A minibinder against molybdenum cofactor biosynthesis protein B

An aspartate stands just ahead of a run of hydrophobic strand residues in our target, the bacterial molybdenum cofactor biosynthesis protein B. That strand and the nearby helices form the site for an 89-residue minibinder. Every structure here comes from a model, and every effect on binding is computed from those structures rather than measured.

Target sequence: MEETSIDVILLNGGTGIAGRDVTVEVVDGLLDKGMPGFGEIFRMLSFTDDIGSAAILSRATAGVIKRTAVFAMPGSTGAVKLAMERLILPELNHVVNELKKDT

Starting binder: QEEEEEREIRVLIITADPKDPAYFTVTFVTLEMSDGGVTVEIVERPVSVTPESLDRELDPEYLENVAFREVLRALWERNRRRRRRRDRR

The binder's first strand pairs with the target's strand, making backbone hydrogen bonds from the aspartate, D7, through to N12. Its second helix lies across target V22, V26, L30 and I65. Each candidate alters the running best, initially this starting design, and every change is to a binder residue.

The first candidate is I13->A, which is predicted to leave affinity for the target as is. In the binder's first strand, I13 rests against target L10, which alanine hardly reaches. Binder R82 meanwhile gains a hydrogen bond to the backbone of target G19. The L10 contact seems to matter little here, and the change is not kept.

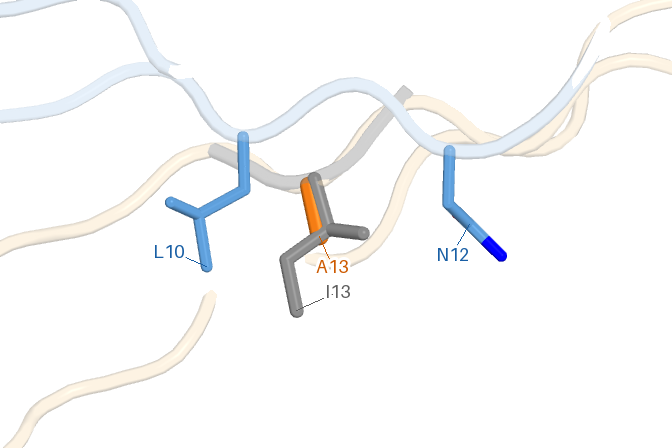
I13->A near target L10 and N12, with the old side chain gray, the new one orange and target residues blue. In every panel, a dashed line is a polar contact in that particular model; the text follows the consensus of the predictions, so the two can differ.

The A16->P variant is built from the running best and is predicted to be the stronger binder. At the end of the paired strand, proline keeps alanine's contact with target G13 but, lacking an amide hydrogen, gives up the backbone bond to N12. Binder A74 loses target V26, and R82 gains its bond to G19, as it did without benefit in the previous candidate. The contacts do not explain the gain; perhaps the ring holds the strand's end in a useful shape. This becomes the running best.

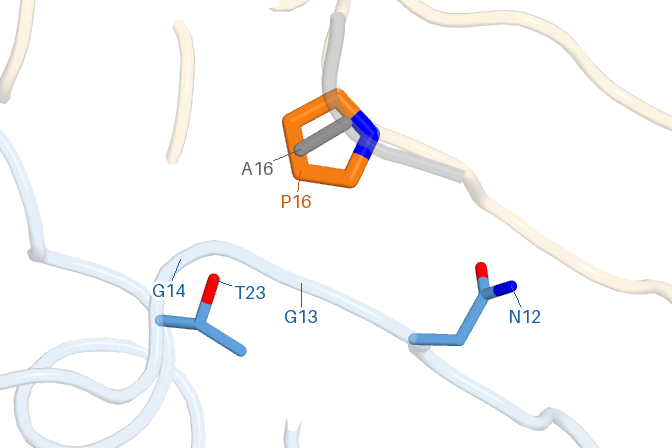
A16->P beside target N12, G13, G14 and T23.

For P16->I with R82->F, the computed binding verdict is that it worsens. Isoleucine restores the backbone bond to target N12 and touches G13 and T23. In the second helix, phenylalanine stays against target R20 but cannot make arginine's hydrogen bond to G19. Binder R7 also loses its contacts with target N93 and N97. Either change could be responsible, and both are dropped.

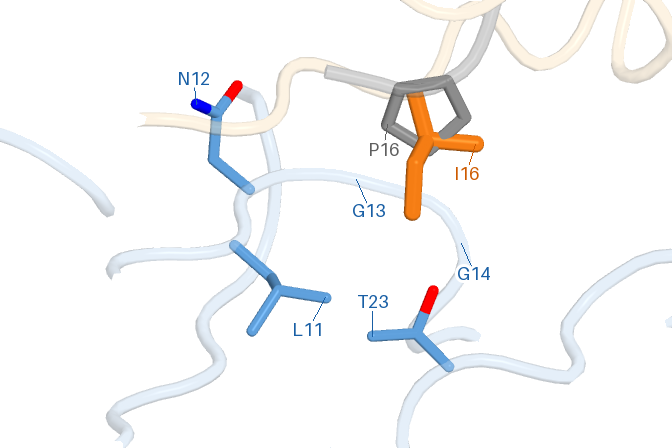
P16->I among target L11, N12, G13, G14 and T23.

Probably, R7->Q leaves the binder holding the target just as tightly in the model. Early in the first strand, R7 touches target N93 and hydrogen-bonds to N97, but sits near the like charge of K100. Neutral glutamine bonds to N93 and K100 instead. One polar arrangement seems as good as the other, and R7 stays.

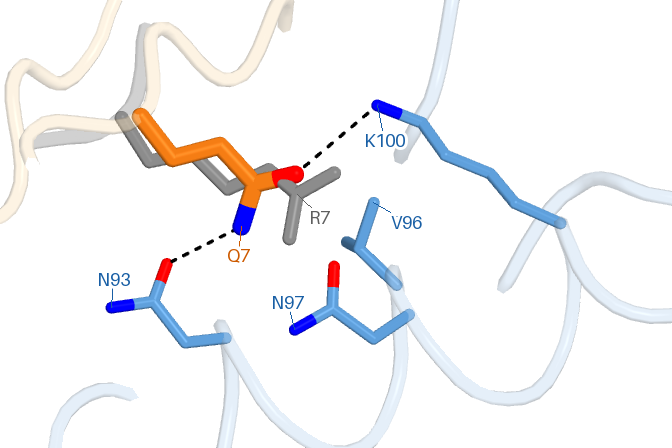
R7->Q facing target N93, V96, N97 and K100.

Next is R10->V with T15->N, predicted to be far looser than the running best. Binder R10 forms a salt bridge with target D7 and a hydrogen bond to the S5 backbone. Valine loses both, though it keeps the strand pairing and touches I6. Asparagine retains threonine's hydrogen bond to target N12 but not its snug fit, and binder P16 leaves G13. The lost charge pair is a plausible cause, but the two changes cannot be separated. Neither is kept.

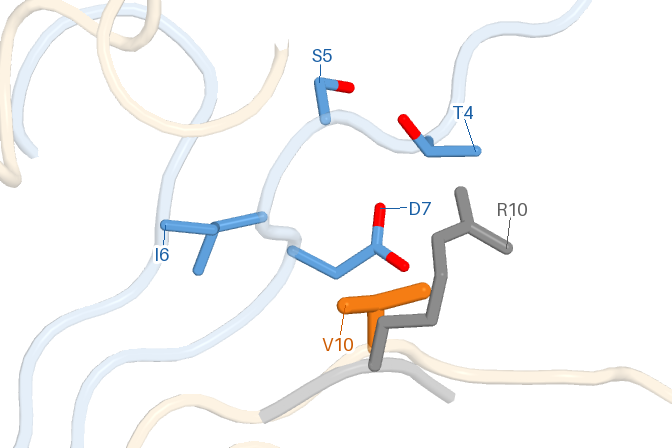
R10->V beside target T4, S5, I6 and D7.

With F68->L, affinity is predicted to stay where it is. In the second helix, F68 only grazes target I9. Leucine meets target I6 instead, while binder F28 loses its own contact with I6. This looks like an even exchange of hydrophobic contacts, and the running best stands.

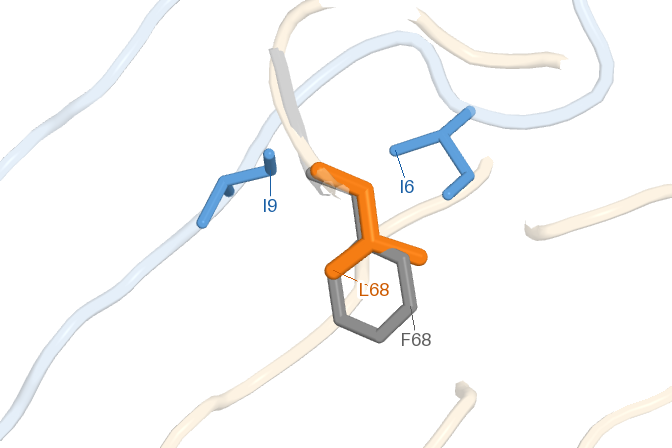
F68->L near target I6 and I9.

The variant with F28->Y and V71->I is modelled as neither stronger nor weaker. Tyrosine, in the second strand, touches target I6 as phenylalanine does. In the second helix, V71 reaches only target L30, whereas isoleucine also reaches I9, L11, I65 and V70. A fuller hydrophobic patch does not guarantee a better prediction, and the pair is set aside.

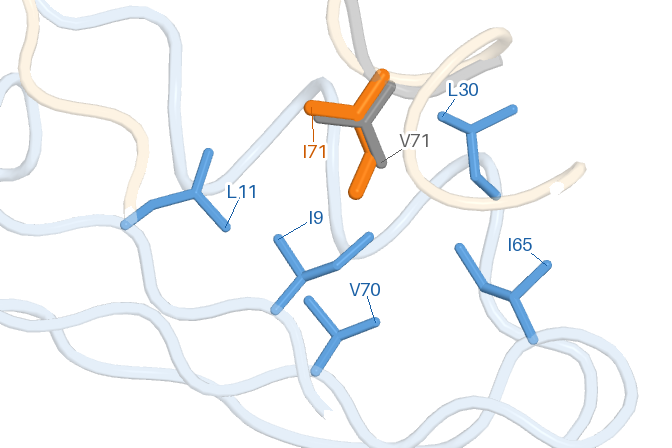
V71->I among target I9, L11, L30, I65 and V70.

For V11->K with L12->S, predicted binding is much worse. Binder V11 normally lies against target V8 and L10, while L12 touches I6 and pairs its backbone with V8 and L10. The model cannot place this variant reliably, so there are no new contacts to read. Putting a charge and a hydroxyl into this hydrophobic stretch may disrupt the pairing, though the share of each is unknown. Both are discarded.

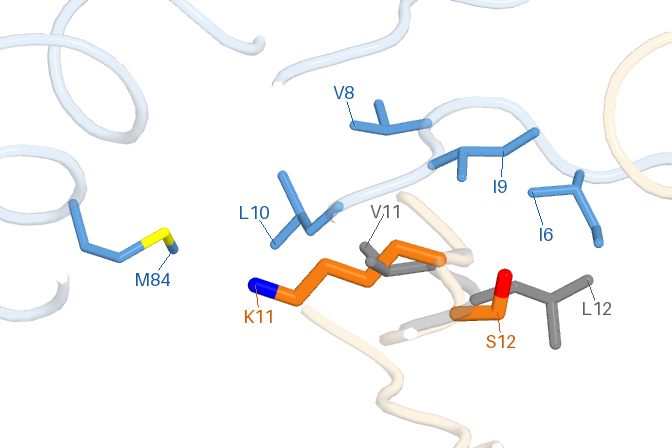
L12->S and V11->K with target I6, V8, I9, L10 and M84.

Taken together, I13->V and R82->L probably leave modelled binding just as tight. Valine keeps the contact with target L10. Leucine gives up the hydrogen bond to target G19 and only skims G19, R20 and V22, suggesting that this bond is dispensable. The running best is unchanged.

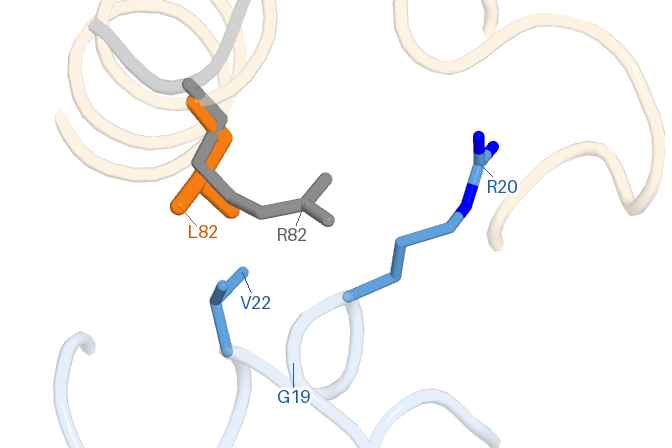
R82->L near target G19, R20 and V22.

Then comes I13->V alone, predicted to be indistinguishable from the running best. Valine again meets target L10, and binder F68 settles against target I9. With alanine also tolerated, position 13 appears indifferent to size across this range. Isoleucine stays.

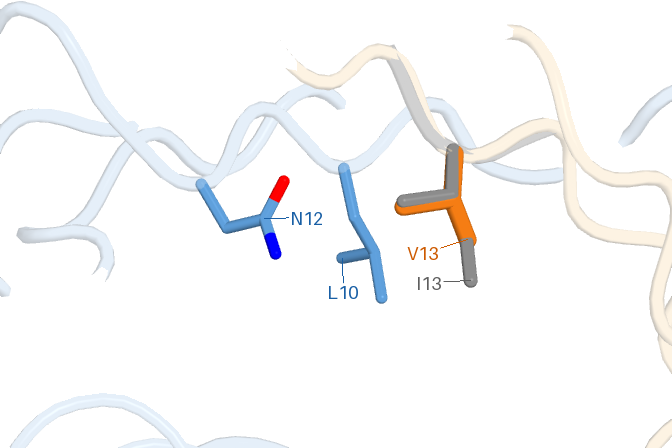
I13->V beside target L10 and N12.

The change M33->L has no clear effect on predicted affinity. From the second strand, methionine touches L89 and L92 on a target helix, while the shorter, branched leucine touches N93 instead. Those methionine contacts seem replaceable, but the change brings no gain and is not kept.

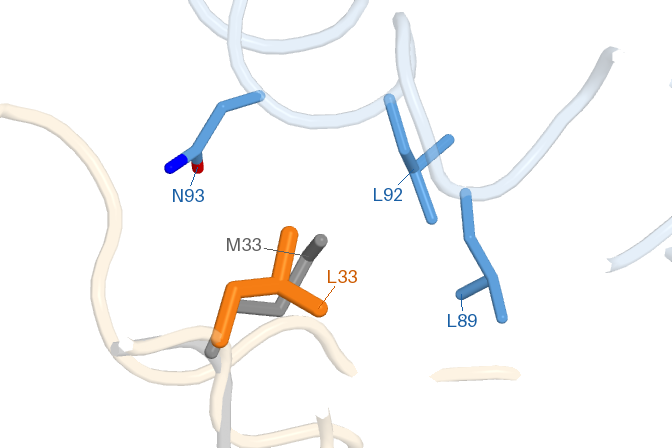
M33->L against target L89, L92 and N93.

Built from the running best, the E3->I and A74->V variant is expected to be neither the stronger nor the weaker binder. In the opening loop, E3 has no lasting contact, while isoleucine there makes a backbone hydrogen bond with target N97. In the second helix, valine sits against target V26 and L30, which alanine only brushes. Binder R7 loses its packing with target N93, which may offset the gains. Neither change carries forward.

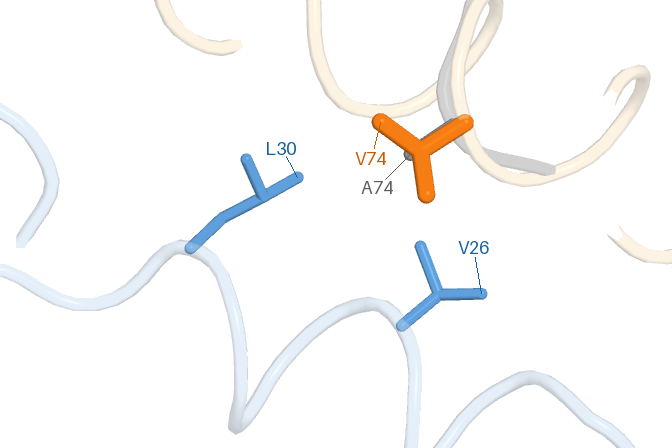
A74->V over target V26 and L30.

The computed verdict on A67->T with L75->Y is much worse binding. Both lie in the second helix. Threonine adds target I9 to alanine's contacts with I65 and T68. Tyrosine extends beyond leucine's partner, target V26, to L11, V22 and T23, hydrogen-bonding to the last. However, binder N65 loses its bond to target T68, and binder V66 leaves target K66. The added bulk and polarity may unseat the helix, with neither change singled out. Both are dropped.

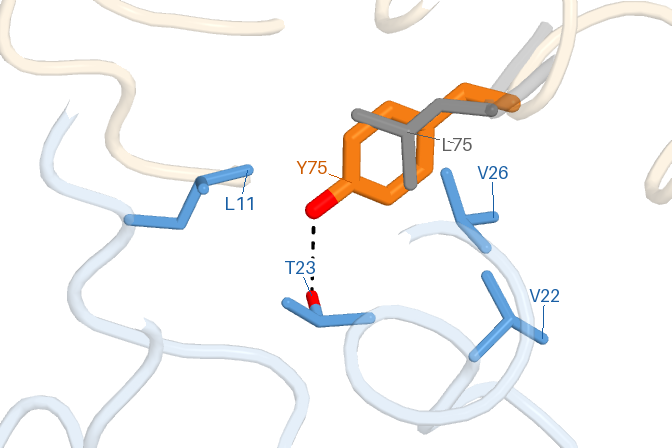
L75->Y among target L11, V22, T23 and V26.

In the model, P16->V probably leaves the binder holding the target less tightly. Valine keeps the contact with target G13 and regains the backbone bond to N12. Alanine, isoleucine and valine all make that bond, yet each appears in a design that trails the proline version. This supports the inference that backbone shape matters more here than the bond. Proline stays.

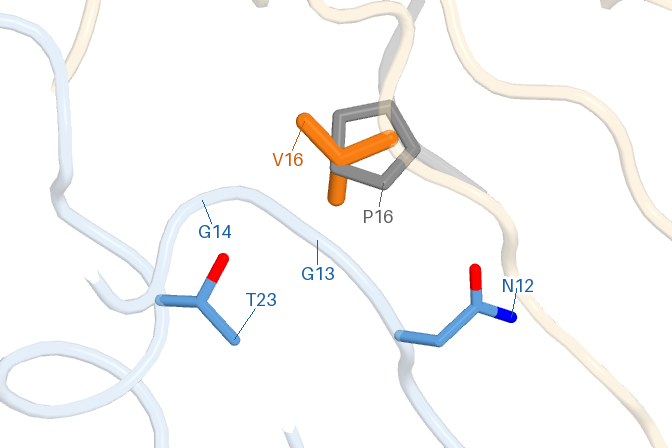
P16->V beside target N12, G13, G14 and T23.

The pair R7->L and R10->L comes out far looser than the running best in the prediction. The binder shifts, and its strand slides along the target's. Binder L7 takes over the contacts with target D7, L92 and V96 that binder I9 held. Binder L10 loses arginine's salt bridge and pairs with target V8 and L10, while binder E8 pairs with D7 and V8. The arginines may help fix the strand's register, meaning which residues lie opposite each other. Both are retained.

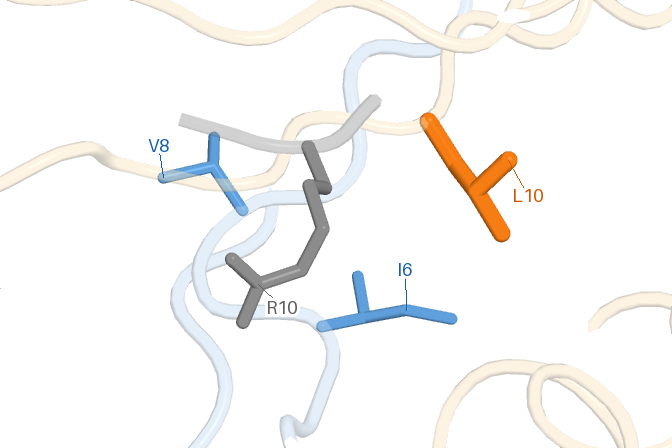
R10->L near target I6 and V8, with the old binder laid onto the new pose.

The change I9->N leaves computed affinity about as it is. In the first strand, isoleucine touches target D7, L92 and V96. Asparagine keeps L92 and adds a hydrogen bond to N93, which may make up for the lost packing. The running best stands.

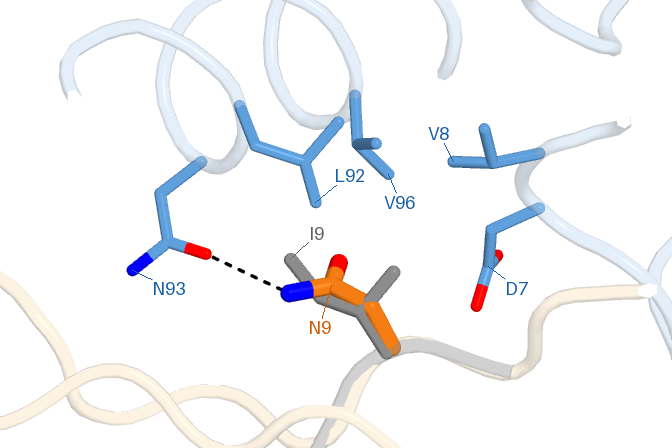
I9->N among target D7, V8, L92, N93 and V96.

The R86->W variant is predicted to bind neither more strongly nor more weakly. Near the end of the second helix, neither arginine nor tryptophan makes a persistent contact with the target. A large aromatic ring presumably offers little without a partner, and it is not kept.

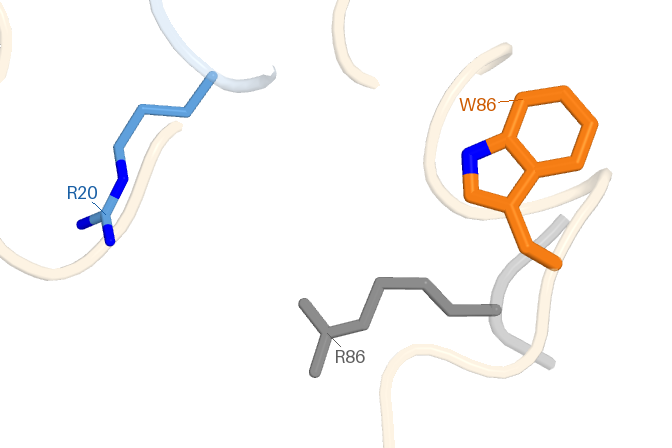
R86->W with target R20.

For L12->A with R83->E, the predicted binding verdict is an improvement. Alanine preserves leucine's contact with target I6 and the backbone pairing with V8 and L10. Position 83, in the second helix, has no regular target contact with either charge. Elsewhere, binder Y62 gains contacts with target S5 and I6, and binder N65 bonds to the I6 backbone, while binder I9 loses D7 and M33 loses L89. The smaller side chain may let the target's loop nestle closer, but the charge reversal could also contribute. Both changes are kept.

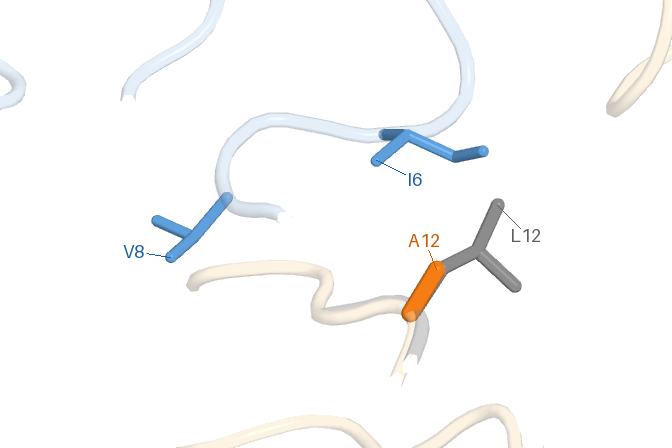
L12->A beside target I6 and V8.

That candidate is the best overall. It carries A16->P, L12->A and R83->E, has a confidently modelled interface, and is predicted to bind far better than the start.

Final binder: QEEEEEREIRVAIITPDPKDPAYFTVTFVTLEMSDGGVTVEIVERPVSVTPESLDRELDPEYLENVAFREVLRALWERNRRRERRRDRR

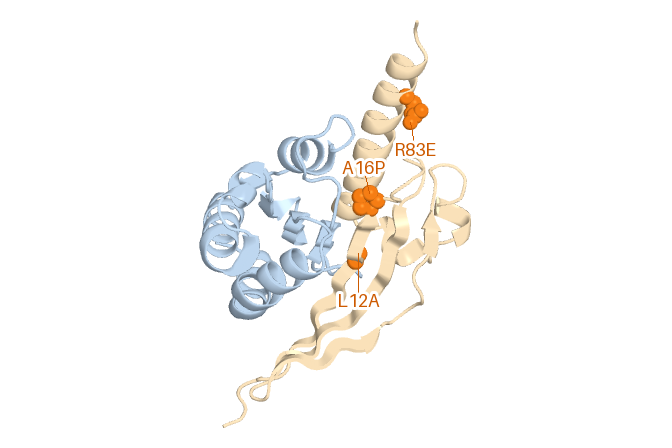
The final complex, with the target pale blue, the binder pale orange and side chains that differ from the start as orange spheres.

The predictions favor a binder whose strand pairs with target D7 through N12. Along that strand, they favor arginine at binder position 10 opposite target D7, hydrophobic residues at 11 and 14, and proline at 16 beside target G13. Alanine at 12 is favored too, though only seen together with glutamate at 83. Binder Y62 and N65 hold the target's loop around I6, while compact nonpolar residues at 67, 71 and 75 cover target I65, L30 and V26. Binder positions 7, 9, 13, 33 and 68 accept the single substitutions tried.

The predictions argue against valine at 16 and against three things tested only as paired changes: polar residues at 11 and 12, a hydrophobic replacement for R10, and larger hydroxyl-bearing residues at 67 and 75. Above all, they favor preserving the strand's register and the helix's seating over simply adding contacts.